Changing a minibinder against a STAS/SEC14 domain-containing protein

The target is a STAS/SEC14 domain-containing protein from a Bacteroidota bacterium: MAYEILWDGDCVTTFWSGKPTYEENIEANGVIYGDKRFDKLSYEISVILDVDLSKFDFKKARIVAELDKQSAIWNKQVCAIHVTKNHDALELVKVYEEVMQGSGWTFETFDTLEEATAFVEMKRMSK

The starting binder is: MSKEELEDRLESLIRKIRALSGEDEEEFEEAMEKFLKNGDSSEVKLILKYFKAIYKRLKRERQ

The two are predicted to dock like this:
């Protein structure tokens, strides 16, 4: 399985590995957005550090993002965080943020999980 | 099940979800139509599974 999902209160983290496909991306997002905890979710972290995106059909990036935009209708207070230095992943992130304009969601990209975790902790302390 | 039958089920499910939200998104409808026109039955099943998971959550929370 190319992903593992971990919930921690109002934060969910998806750890990507292996050779992720757009189908697995839609599947993972469906697990998160179909979970009862989604209504109170504040941070969604996607960790895309050690992956091979050669099997990810980039022509499908827009539909992946369009599906997330539909789920954002039901919780507009999510900060979507991507953790990656991977050039191909950054192109997918660019498309994602473009499609998600107007959703109410905010976006951050970090090079490391440590930076993303620090950001979430800082935001949690200011609440 | 044929692609057309799967698409009919998907359209019906999306309509049920939109009845709960009250929001219209023409851009999503256009994007979905384009995607399904060029896709096969497995892609329709994938999208159907996604929206079934969403609808199940929404239905339970609104009871």
């Amino acid at each position: 399985m190319a992903y593992e999902i971990l919930w921690d209160g109002d934060c969910v983290t998806t750890f990507w590995s292996g050779k992720p496909t757009y189908e697995e991306n839609i599947e993972a997002n469906g697990v998160i957005y179909g979970d009862k905890r989604f209504d109170k979710l504040s941070y969604e972290i996607s960790v895309i550090l050690d992956v091979d995106l050669s099997k990810f059909d980039f022509k499908k990036a827009r539909i992946v993002a369009e599906l997330d935009k539909q789920s954002a209708i039901w919780n507009k207070q999510v900060c979507a965080i991507h953790v990656t230095k991977n050039h191909d992943a950054l192109e997918l992130v660019k498309v994602y943020e473009e499609v998600m304009q107007g959703s109410g969601w905010t976006f951050e990209t970090f090079d490391t999980l440590e930076e993303a975790t620090a950001f979430v902790e800082m935001k949690r302390m200011s609440k | 099940m044929s692609k057309e039958e799967l698409e009919d089920r998907l359209e019906s499910l999306i309509r049920k979800i939109r009845a709960l939200s009250g929001e219209d998104e023409e851009e999503f409808e256009e994007a979905m139509e384009k995607f399904l026109k060029n896709g096969d039955s497995s892609e329709v099943k994938l999208i159907l599974k996604y929206f079934k998971a969403i609808y199940k959550r929404l239905k339970r929370e609104r009871q």

All structures and changes in binding described here come from computation, not measurement.

1. Q: Binder I47 packs against target L67, and binder E61 sits near the target's like-charged D39. Would a variant with I to E at position 47 and E to R at position 61 outcompete the starting design? A: No, it is predicted to lose heavily, with no reliable bound arrangement. Burying a charge against L67 probably outweighs any relief of repulsion near D39.

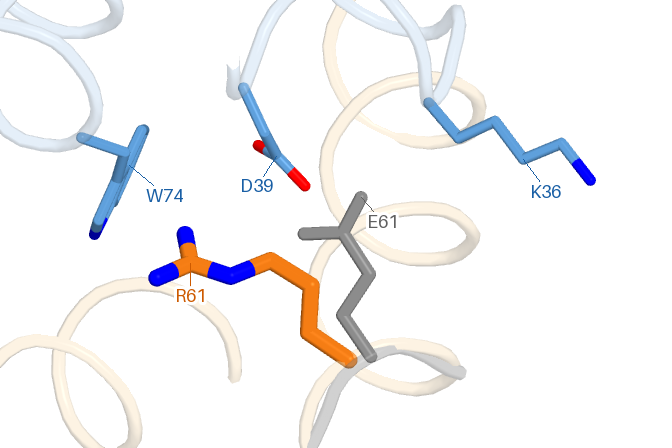
E to R at position 61, with the old side chain gray, the new one orange, and target K36, D39 and W74 blue. These views use one predicted model apiece and draw its polar contacts as dashes; the text goes by what most predictions agree on, which may be fewer bonds.

2. Q: Binder R18 and R62 only graze target Q70 and W74, respectively. Are R to Q at position 18 and R to Y at position 62 together enhancing, neutral or detrimental for affinity? A: Enhancing, by prediction, and both are carried forward. Binder Q18 makes no lasting contact, while Y62 rests against target W74. That aromatic pairing may explain the gain, though neither change is tested alone.

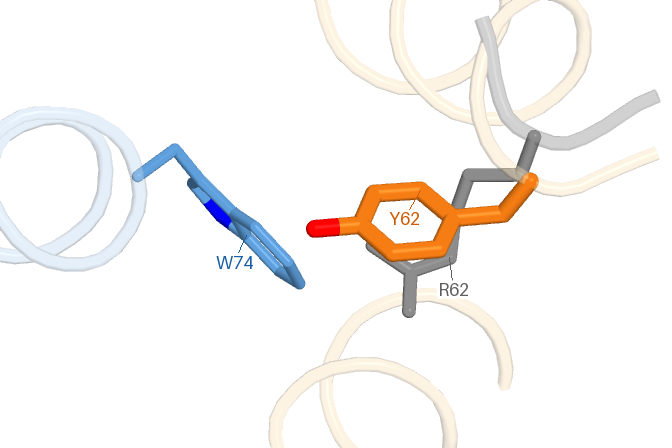
R to Y at position 62, beside target W74.

3. Q: Binder E43 hydrogen-bonds to target Y22 and forms a salt bridge with K60, while binder L58 touches target W74. With E to D at position 43 and L to V at position 58, is affinity gained or lost? A: Predicted affinity rises, making this the best design so far. Both shorter side chains keep those contacts, although D43 nears the target's like-charged E23. Binder L46 now also reaches target Y22, perhaps reflecting a closer fit.

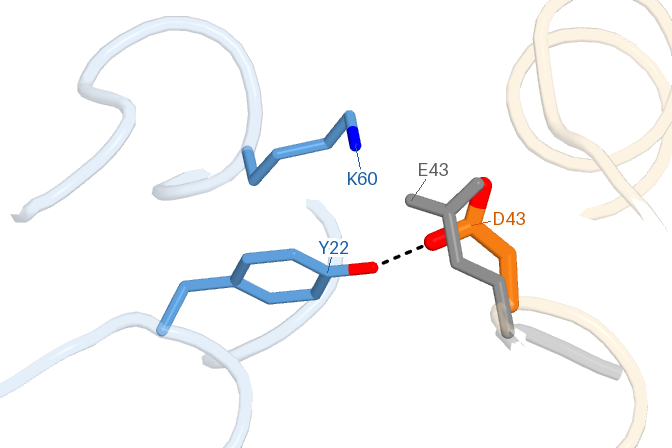
E to D at position 43, with target Y22 and K60.

4. Q: Binder E11 has no stable target contact, and I54 lies against target Y33. Do E to I at position 11 and I to L at position 54 damage the interface? A: Yes, predicted binding suffers greatly. Binder I11 finds no partner, and L54 only brushes target Y33, S71 and W74. Leucine's different branching may fit poorly here.

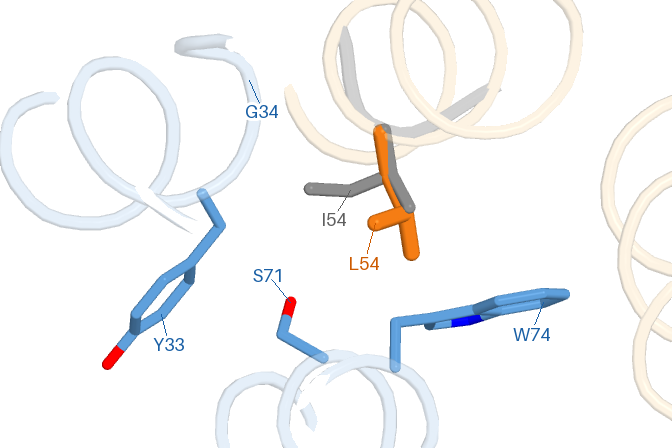
I to L at position 54, among target Y33, G34, S71 and W74.

5. Q: Binder E7 has no regular partner on the target, while I54 has Y33. Is a variant with E to N at position 7 and I to L at position 54 a poorer binder than the best design so far? A: Yes, it is predicted to be far poorer. Binder L54 meets target W74 instead of Y33, and binder M32 leaves target I63, suggesting a disturbance that spreads across the interface.

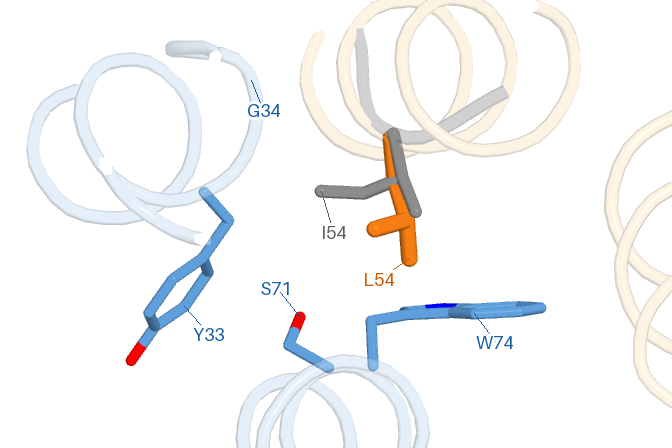
I to L at position 54, near target Y33, G34, S71 and W74.

6. Q: Neither D8 nor E11 of the binder consistently touches the target. Would D to E at position 8 and E to I at position 11 yield a variant that outcompetes the best design so far? A: No, it is expected to lose badly, and it cannot be placed confidently on the target. The contacts do not explain this.

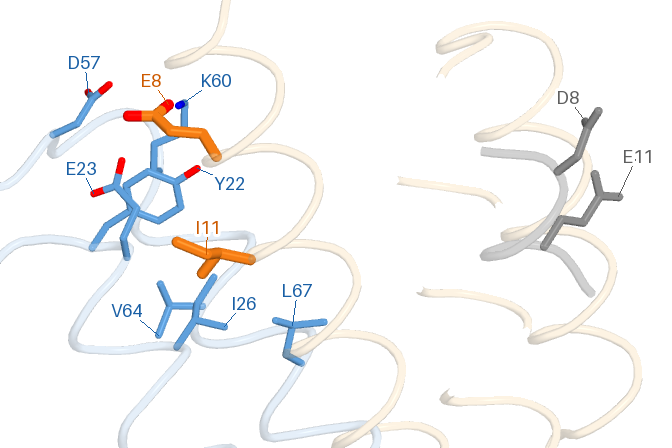
D to E at position 8 and E to I at position 11, overlaid on the earlier pose, with target residues including Y22, K60 and L67.

7. Q: Binder F35 nestles against target Y22, K60 and I63, and binder Y62 against target W74. How would you classify the effect of F to A at position 35 with Y to W at position 62? A: Strongly detrimental to computed affinity. Binder A35 scarcely reaches target I63, and the new tryptophan only skims W74. Removing the phenyl ring probably leaves a gap, though either change could contribute.

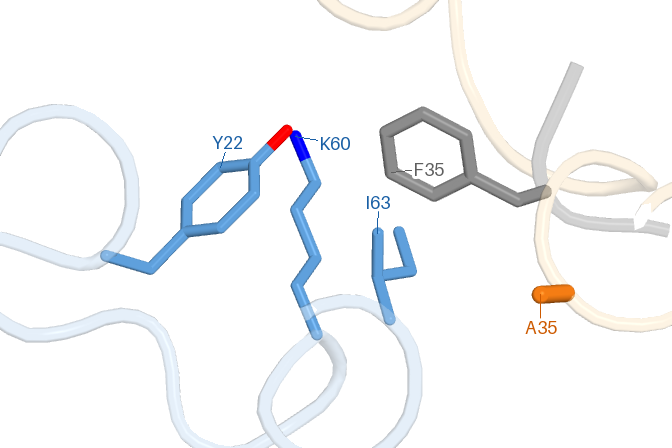
F to A at position 35, with target Y22, K60 and I63.

8. Q: Binder G22, in a loop, makes no lasting contact. Binder R57 forms a salt bridge with target D39, hydrogen-bonds to the Y33 backbone and touches G34, K36 and F38. Do G to R at position 22 and R to Q at position 57 raise or lower affinity? A: Predicted affinity falls sharply, and no dependable complex emerges. Neutral glutamine cannot keep the salt bridge, and the loop may also need glycine's flexibility.

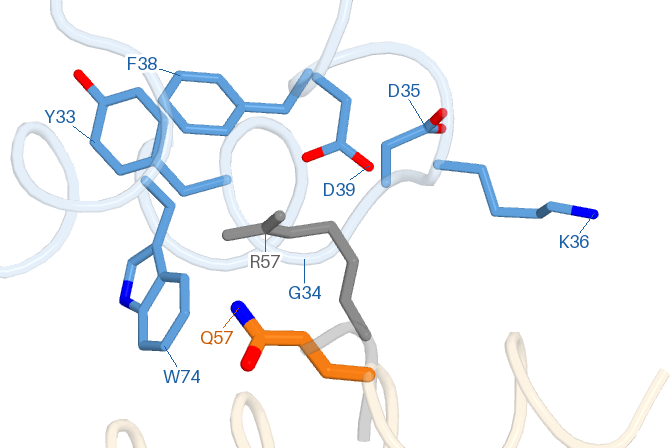
R to Q at position 57, overlaid on the earlier pose, with target residues including Y33, F38 and D39.

9. Q: Binder S12 lacks a steady partner, while I54 contacts target Y33. Do S to E at position 12 and I to L at position 54 harm the interface? A: Yes, modelled binding suffers. Binder L54 again favors target W74 over Y33. Leucine has now lost alongside three different changes, which suggests that isoleucine's shape matters.

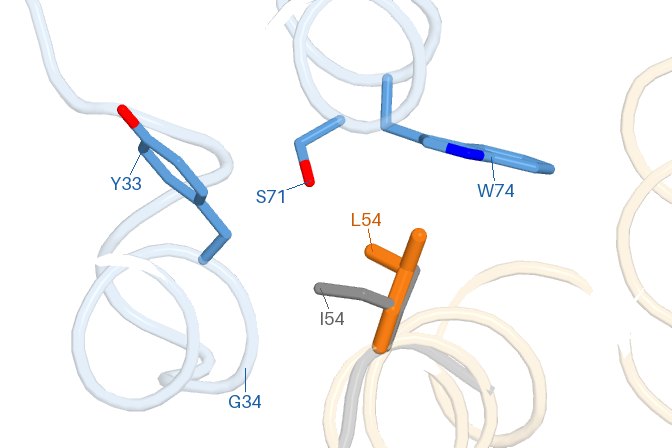
I to L at position 54, beside target Y33, G34, S71 and W74.

10. Q: Binder F35 covers target Y22, K60 and I63, and binder A53 grazes target G30 and G34. Do F to R at position 35 and A to I at position 53 make a poorer binder? A: Yes, a much poorer one by prediction, with its placement uncertain. Arginine may be repelled by target K60, and isoleucine may crowd the target helix.

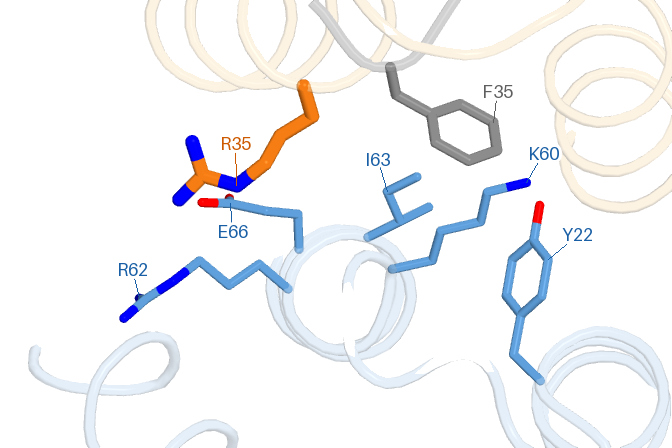
F to R at position 35, with target Y22, K60, R62, I63 and E66.

11. Q: Binder S21 touches target W74, and binder F35 meets target Y22, K60 and I63. Would a variant with S to T at position 21 and F to E at position 35 outcompete the best design so far? A: No, it is predicted to trail far behind. Binder T21 keeps hold of target W74, but binder V58 and Y62 lose it. The glutamate retains target I63 and forms a salt bridge with target R62, yet sits near like-charged E66. An ion pair seems a poor substitute for aromatic packing.

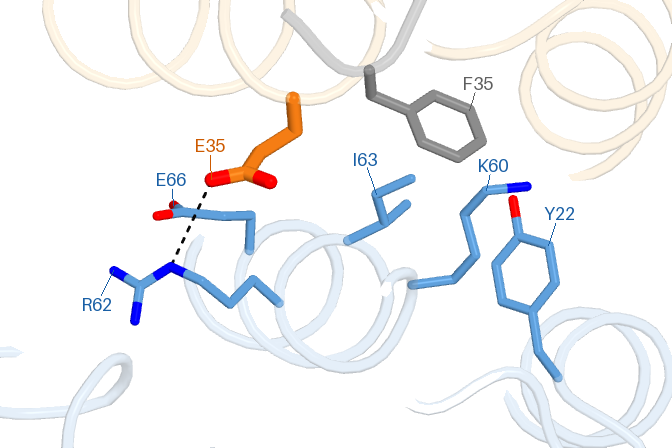
F to E at position 35, with target Y22, K60, R62, I63 and E66.

12. Q: Binder F35 contacts target Y22, K60 and I63, and binder L46 contacts target Y22, E23 and I26. Is F to L at position 35 with L to I at position 46 enhancing, neutral or detrimental? A: Highly detrimental to predicted affinity. The new leucine touches target I63 and E66, and the isoleucine keeps E23 and I26. Neither reaches Y22, so being hydrophobic is apparently not enough.

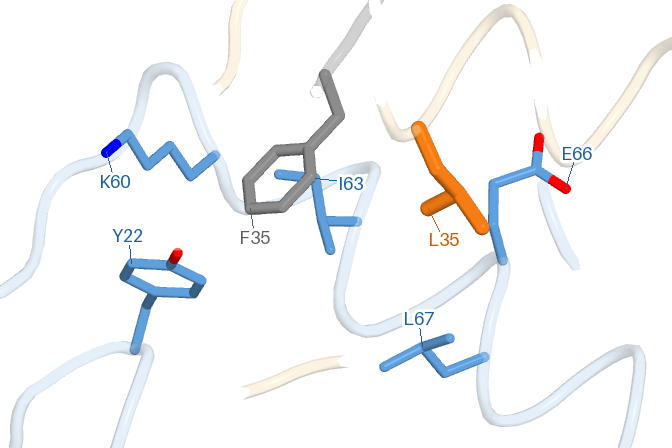
F to L at position 35, with target Y22, K60, I63, E66 and L67.

13. Q: Binder M32 leans on target I63, while binder R60 has no stable contact. Does a variant with M to Q at position 32 and R to T at position 60 gain or lose affinity? A: It is predicted to lose a great deal, with no convincing binding mode. A polar amide probably suits the hydrophobic I63 less well than methionine does.

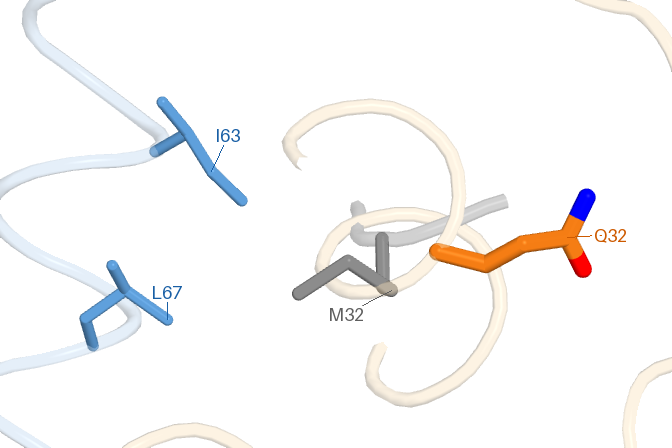
M to Q at position 32, overlaid on the earlier pose, with target I63 and L67.

14. Q: Binder L20 just brushes target W74, and binder I47 rests on target L67. Do L to Y at position 20 and I to M at position 47 damage the interface? A: No, predicted binding holds about level, and the best design so far stays in place. The tyrosine packs against target W74 and the methionine against I26 and L67. However, binder Y50 loses contact with target Y33 and its hydrogen bonds to S71 and the L67 backbone, so gains and losses may cancel.

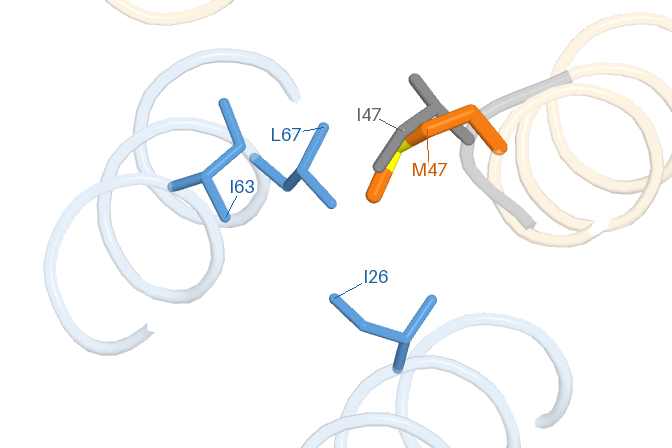
I to M at position 47, with target I26, I63 and L67.

15. Q: Binder S21 and M32 touch target W74 and I63, respectively. Do S to I at position 21 and M to V at position 32 give a poorer binder? A: Yes, far poorer as modelled. The isoleucine contacts target I73 and W74, but the valine hardly reaches I63 and is probably too short.

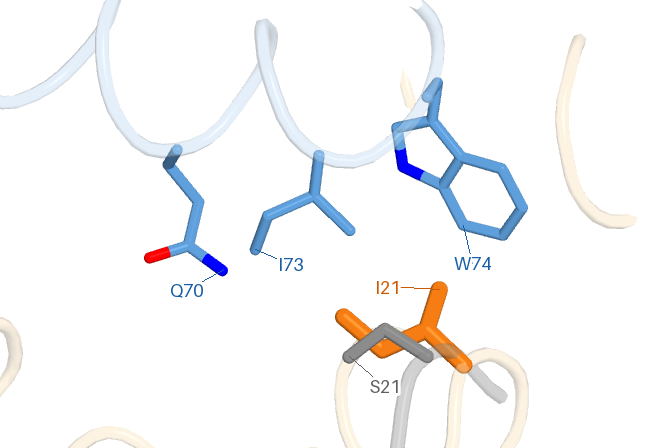
S to I at position 21, with target Q70, I73 and W74.

16. Q: Binder S21 meets target W74, and binder R57 engages target Y33, G34, K36, F38 and D39. Would a variant with S to I at position 21 and R to G at position 57 outcompete the best design so far? A: No, it is expected to lose by a wide margin. The isoleucine touches target I73 instead, and the glycine keeps none of arginine's contacts. A new hydrogen bond from binder R60 to the target's G34 backbone apparently cannot compensate.

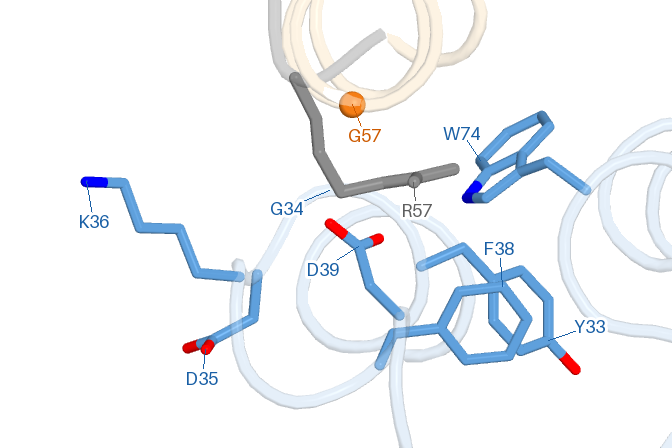
R to G at position 57, with target residues including Y33, G34, K36, F38 and D39.

The best design overall is variant 3, predicted to bind far better than the start. It carries R to Q at position 18, E to D at position 43, L to V at position 58 and R to Y at position 62: MSKEELEDRLESLIRKIQALSGEDEEEFEEAMEKFLKNGDSSDVKLILKYFKAIYKRVKREYQ

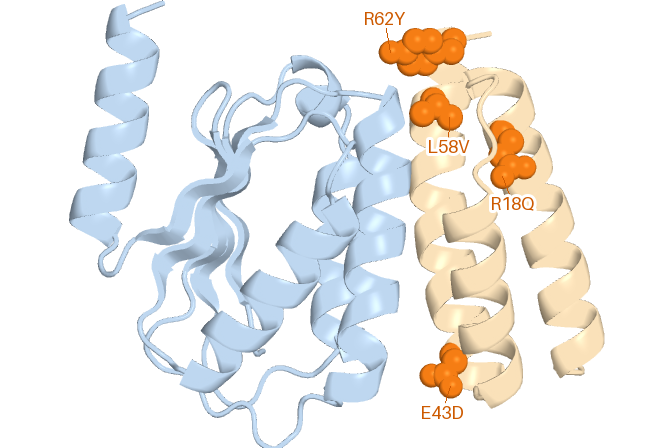
The final complex, with the target pale blue, the binder pale orange and side chains that differ from the start as orange spheres.

The predictions favor a closely fitted hydrophobic center: an aromatic binder F35 against target Y22, K60 and I63, a long, nonpolar M32 on target I63, L46 on target Y22 and I26, I47 on target L67, and a beta-branched I54 on target Y33. Binder Y50, never varied, adds packing and hydrogen bonds. Complementary charges flank this center, with binder D43 facing target K60 and binder R57 facing target D39, while binder I17, S21, V58 and Y62 gather around target W74.

Because the changes come in pairs, single-position preferences are inferences. The predictions argue against replacing the ring at binder position 35 or the arginine at 57, and against a short or polar residue at 32, a negative charge at 47 or leucine at 54.